Substitutions in a minibinder against a bacterial HicB-like antitoxin

The starting design was a 73-residue minibinder that paired its second strand with a strand of the target, a bacterial HicB-like antitoxin domain-containing protein. All structures and binding outcomes here were computed, not measured.

Target sequence: MKTFGRIYRAIVEPDDPKGFVAILPAIPGLVAHGDSEETAVGLLRELLRNRLVQLEGAGQSLPEDNIQIVWDEEDEEAGAKLITVEV

Starting design: SRKERRVKGKRALIFVDLAYIDDNGEIVYSGPIIVPPKGLELTDEEIEQIVLDFYGISKEQLLSVEWERVEYQ

Modelled complex:
Amino acid sequence: MKTFGRIYRAIVEPDDPKGFVAILPAIPGLVAHGDSEETAVGLLRELLRNRLVQLEGAGQSLPEDNIQIVWDEEDEEAGAKLITVEV
Amino acid sequence: SRKERRVKGKRALIFVDLAYIDDNGEIVYSGPIIVPPKGLELTDEEIEQIVLDFYGISKEQLLSVEWERVEYQ
Repeated sequence: MKTFGRIYRAIVEPDDPKGFVAILPAIPGLVAHGDSEETAVGLLRELLRNRLVQLEGAGQSLPEDNIQIVWDEEDEEAGAKLITVEV
Repeated sequence: SRKERRVKGKRALIFVDLAYIDDNGEIVYSGPIIVPPKGLELTDEEIEQIVLDFYGISKEQLLSVEWERVEYQ
């Protein structure tokens, strides 16, 4: 499996009414859902990998996660987590 | 308070594009993402203040700011 050696931040949190959603702020439109945090994050990682393969195949530069994220600690009380995903 | 204004089940990201003049007189461009508490709809004034606070600048230093709110489930 191809690796890019890149790290991106992701937000994983409870979904309504159940399950989890994972999003990747640095690349708009990447969102995945799963019955567990691990499943949602795993699917998100595959979407991210596929997007990077697509961009590389199109000869475009790969996005970096160097954006500034303004994060509110109240989200951690509600079960949201800001994590890292390596591809 | 902000907690009293929460709307259930909404997660939003606010993608900001701004330009400001730093204390050295240089123009800085930035594109931060604001992650408000889930279910909290920030007003335009609150978003602007969050940006000013994050960069440690005054409103007079802000040359331009635009944002887009994107809601997720």

Binder Ile33 and Val35 made backbone hydrogen bonds to target Gln68 and Val70. Binder Leu13, Phe15 and Tyr72 covered a nonpolar patch formed by target Ile23, Pro25, Pro28 and Val31, while basic loop residues faced target Glu13, Glu74 and Asp75.

1. The first design combined K3L, V35E and Y55F. Binder Lys3 had formed a salt bridge with target Glu74, Val35 had rested against target Ile69, and Tyr55 had no steady contact. The variant's affinity was estimated to be far lower than that of the starting design. It could not be placed reliably on the target. A charge in nonpolar surroundings at position 35 was one possible cause, but the substitutions were not separated.

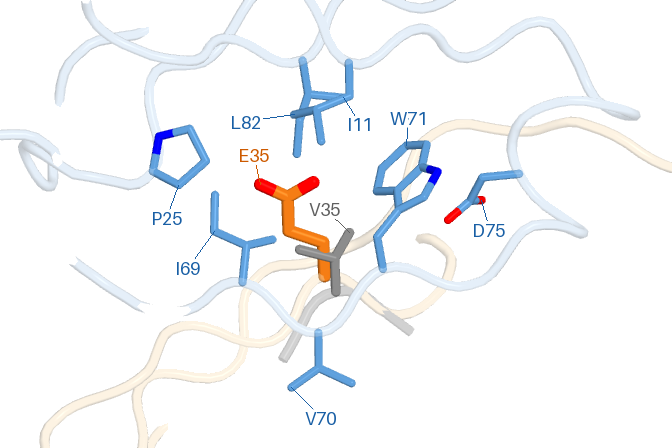
V35E overlaid on the earlier pose, with the old side chain gray, the new one orange and target residues, including Ile11, Pro25 and Ile69, blue. The close-ups each come from a single predicted structure, whose polar contacts are dashed; some don't hold up in repeat predictions, and the text doesn't count them.

2. P36E replaced a binder loop proline that had no lasting contact with the target. Predicted binding worsened sharply, and no dependable pose emerged. Contacts did not explain this, though proline may have held the backbone in shape just past the paired strand.

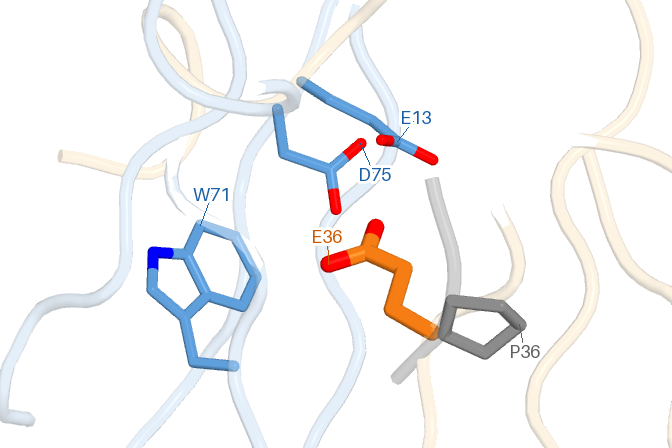
P36E overlaid on the earlier pose, with target Glu13, Trp71 and Asp75.

3. F54M changed a residue in the binder's first helix that lay against target Gln68. The thing to know about F54M is that it was predicted to strengthen the interaction. Methionine kept the same partner, and its flexible chain perhaps fitted the glutamine better than a rigid ring. This became the best design so far.

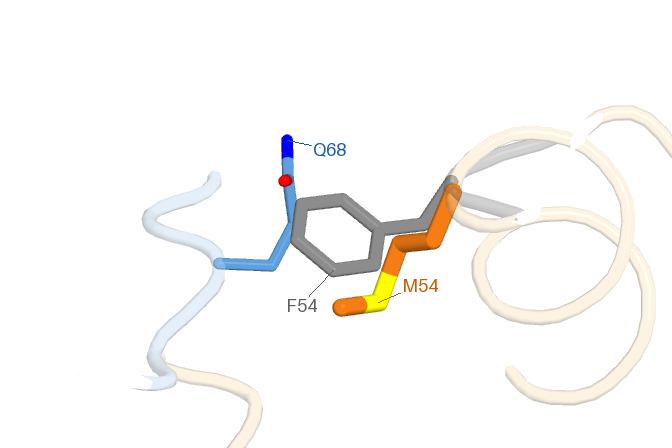
F54M beside target Gln68, with the old binder overlaid on the new pose.

4. R6Q, G31A and I34S came together. Binder Arg6 had formed salt bridges with target Asp72 and Glu74. On the binder's paired strand, Gly31 had grazed target Asn66, and Ile34 target Gln68 and Val70. In terms of predicted binding, the trio made the binder far inferior to the best design so far. The pose was uncertain. Lost charge pairing or a less stable strand could have contributed.

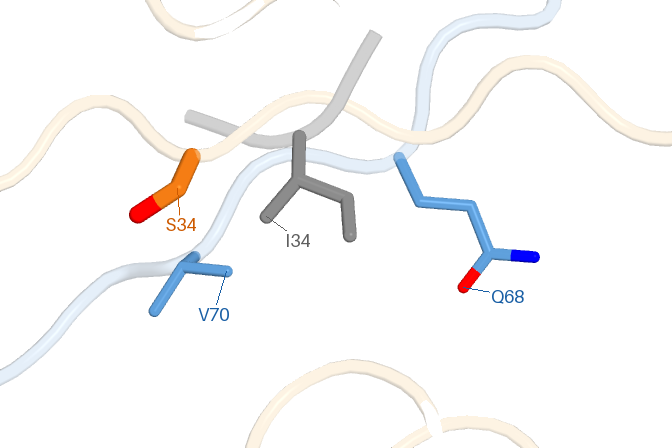
I34S with target Gln68 and Val70.

5. Next were L13V, I34L and V35Q. Binder Leu13 had touched target Pro25, Ile34 had brushed target Gln68 and Val70, and Val35 had sat against target Pro25 and Ile69. With these in place, modelled binding was much weaker than for the best design so far. Yet binder Val13 reached target Pro28, Leu34 met target Gln68, and Gln35 added target Ile11 while keeping the strand pairing. Burying a polar amide may have been costly, but the contacts alone did not account for the drop.

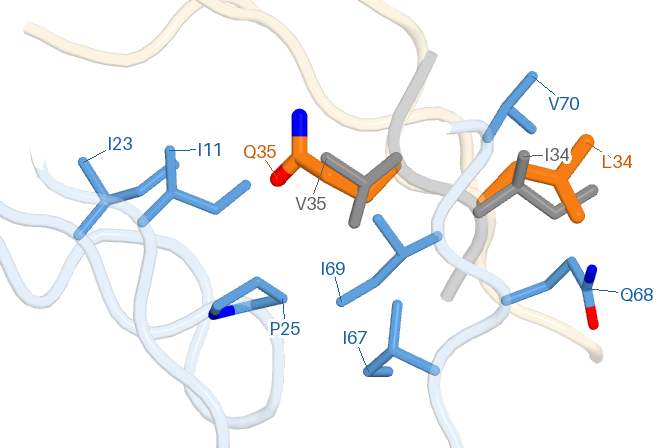
V35Q and I34L with target Ile11, Pro25, Gln68 and Ile69.

6. Y72E replaced a binder loop tyrosine that covered target Ile23 and Val31 and hydrogen-bonded to the backbone of target Leu24. The variant was predicted to bind far worse, and it found no convincing pose. A short, charged glutamate was probably a poor replacement for an aromatic ring on this hydrophobic surface.

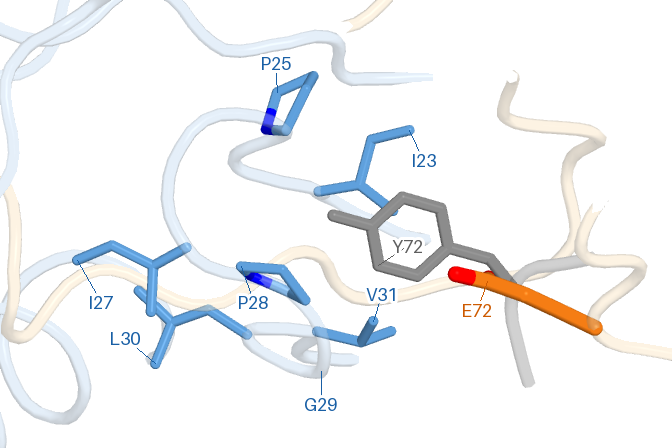
Y72E overlaid on the earlier pose, with target Ile23, Pro25 and Val31.

7. I50V shortened a binder helix residue that leaned on target Val70. Affinity was estimated to be close to that of the best design so far, and the substitution was not kept. Val50 touched target Gln68 instead, and binder Lys3 stopped packing against target Glu74. Apparently the missing methyl group mattered little.

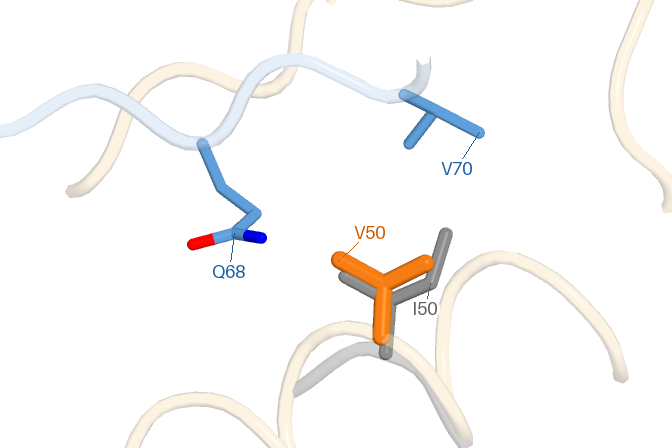
I50V with target Gln68 and Val70.

8. This design carried P37W, K38R and Q73F, all in binder loops. Pro37 had rested on target Val70 and Asp72, Lys38 had made a salt bridge with target Glu13 and a backbone hydrogen bond to target Asp75, and Gln73 had no regular partner. Computed binding worsened greatly, leaving no trustworthy pose. Tryptophan may have been too bulky for the loop, although either of the other substitutions could have shared the blame.

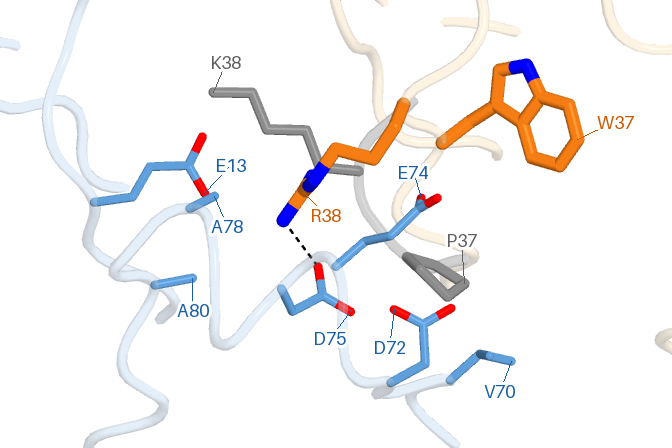
K38R and P37W with target Glu13, Val70, Asp72 and Asp75.

9. P32F altered a residue on the binder's paired strand that only skimmed target Asn66. The main point about P32F is that it strengthened the modelled interaction, so it was carried forward with F54M. Phe32 lay across target Asn66 and Gln68, and Asn66 also gained a hydrogen bond from the binder's Gly31 backbone and packing from binder Ile33. Phenylalanine likely offered both more surface and a more regular strand than proline allowed.

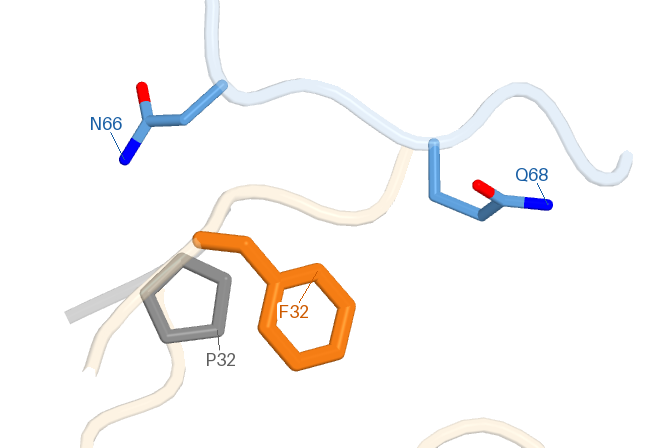
P32F with target Asn66 and Gln68.

10. I50V was tried again, now alongside Phe32, with binder Ile50 still touching target Val70. In terms of expected binding, it left the binder on par with the best design so far and was not adopted. Valine kept the Val70 contact this time, while binder Arg11 lost target Ile23. Either branched side chain seemed adequate here.

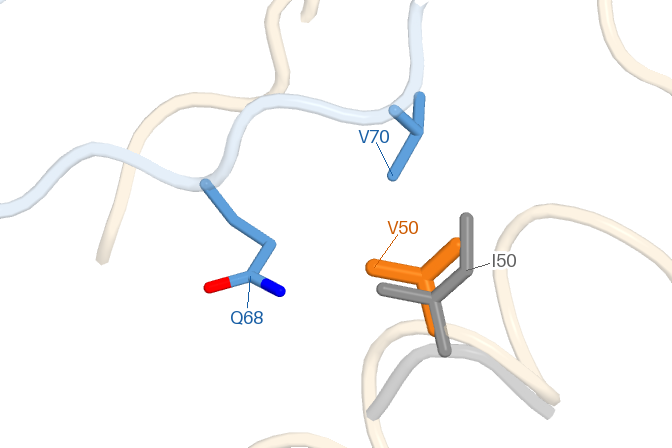
I50V near target Gln68 and Val70.

11. I33V trimmed a binder strand residue that contacted target Asn66 and Ile67. With it in place, predicted binding was about the same as for the best design so far, so Ile33 stayed. Val33 moved its packing to target Pro25 and kept the backbone bonds to target Asn66 and Gln68. That pairing may have mattered more than the contacts lost elsewhere, which included binder Lys38's salt bridge with target Glu13.

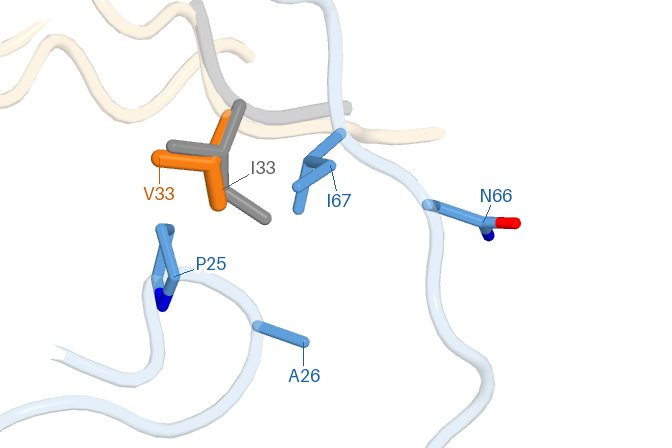
I33V with target Pro25, Ala26, Asn66 and Ile67.

12. V35W enlarged the binder side chain sitting among target Ile11, Pro25 and Ile69. The variant was predicted to bind much worse. The pose shifted, with Trp35 meeting target Ile11, Trp71 and Ala80 and losing the backbone bond to target Gln68. The indole presumably could not fit without disturbing the strand pairing.

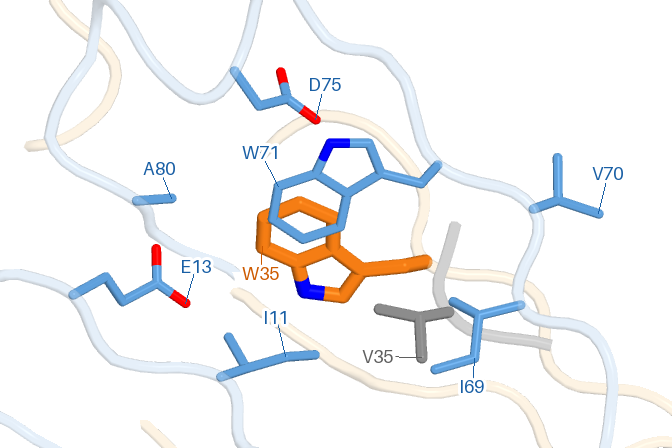
V35W with target Ile11, Ile69, Trp71 and Ala80.

13. R6K, G31K and I33T were made together. Binder Arg6 had paired with target Asp72, Glu74 and Asp75, Gly31's backbone had bonded to target Asn66, and Ile33 had contacted target Asn66 and Ile67. Affinity was estimated to be higher than that of the best design so far, and all three were kept. Lys6 held salt bridges with target Asp72 and Glu74, and Lys31 retained the backbone bond. Thr33 preserved the strand pairing while touching target Pro25 and hydrogen-bonding to its backbone. That new bond plausibly helped, though no substitution was tested alone.

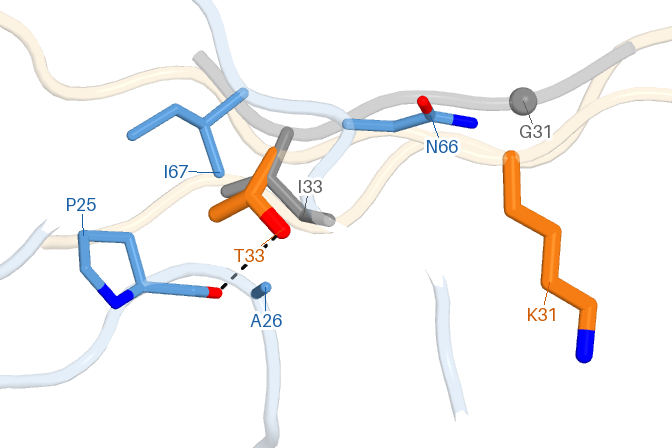
I33T and G31K with target Pro25, Ala26, Asn66 and Ile67.

14. V35Y put a phenol where binder Val35 contacted target Ile11, Pro25 and Ile69. Predicted binding worsened steeply. Tyr35 kept those neighbours, reached target Trp71 and hydrogen-bonded to target Glu13, but its backbone bond to Trp71 disappeared, as did binder Arg11's packing on target Ile23 and Trp71. The ring probably crowded out more than it added.

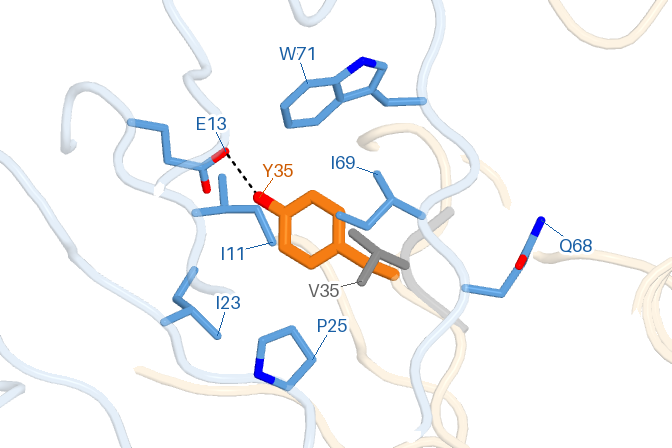
V35Y with target Ile11, Glu13, Pro25, Ile69 and Trp71.

15. P37Y replaced the binder loop proline lying against target Val70, Trp71 and Asp72. The thing to know here is that the computed interaction weakened greatly. Tyr37 gained a backbone bond to target Val70, but binder residues 11, 35 and 37 each lost a contact with target Trp71, and binder Lys6 lost its salt bridge to target Asp72. Compact, rigid proline may have kept this region aligned.

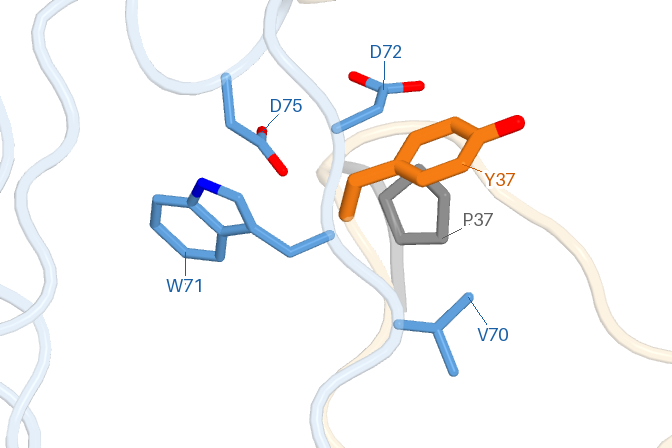
P37Y with target Val70, Trp71, Asp72 and Asp75.

16. V35F placed a plain aromatic ring at the binder valine's site between target Ile11, Pro25 and Ile69. In terms of predicted binding, it made the binder inferior to the best design so far. Phe35 added packing on target Ile23 and Trp71, while binder Arg11 lost both, and the backbone bond to Trp71 vanished. Since this ring had no hydroxyl, size looked like the shared problem.

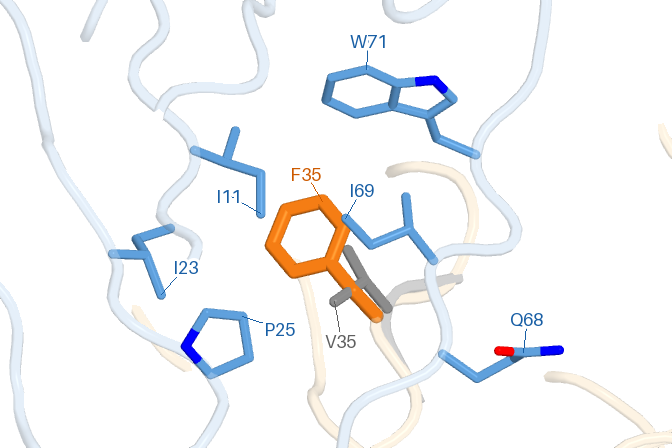
V35F with target Ile11, Ile23, Pro25, Ile69 and Trp71.

17. L13M, T33S and V35I changed binder residues that all touched target Pro25. With these in place, binding was predicted to be weaker than for the best design so far. Met13 added target Ile23, and Ser33 and Ile35 kept their predecessors' partners, so the contacts offered no clear explanation.

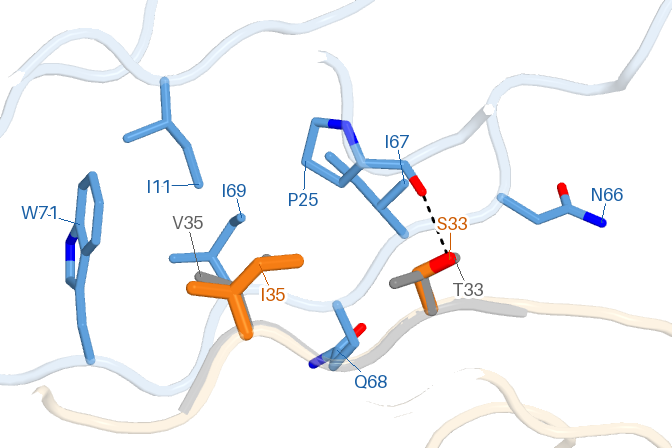
V35I and T33S with target Ile11, Pro25, Asn66 and Ile69.

The best design overall was design 13, which carried R6K, G31K, P32F, I33T and F54M. It was predicted to bind far better than the start, with a confidently modelled interface.

Final design: SRKERKVKGKRALIFVDLAYIDDNGEIVYSKFTIVPPKGLELTDEEIEQIVLDMYGISKEQLLSVEWERVEYQ

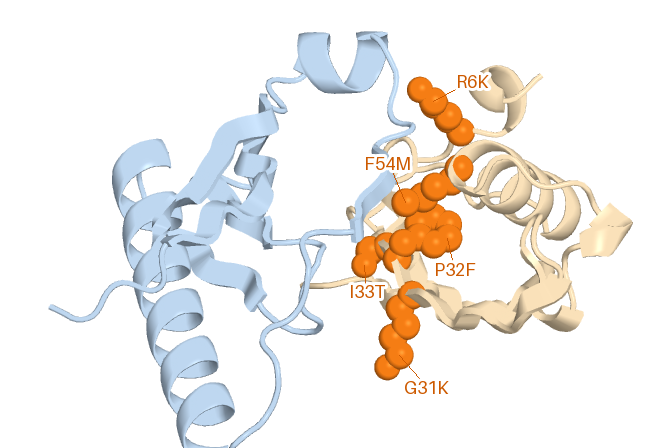
The final complex, with the target pale blue, the binder pale orange and side chains that differ from the start as orange spheres.

For this target, the predictions favored a binder strand paired along target Asn66 to Trp71. On that strand they preferred phenylalanine to proline at 32, accepted a beta-branched residue at 33 (threonine in the best combination), and favored small, nonpolar valine at 35. Around it they favored binder prolines at 36 and 37, isoleucine or valine at 50, methionine at 54 and tyrosine at 72. The best design also kept binder Leu13 and Phe15 on target Pro25 and Pro28, with basic residues at 6 and 11 facing the target's acidic side chains. The predictions argued against aromatic rings at binder positions 35 and 37, glutamate at 36 or 72 and, less certainly, polar side chains at 35.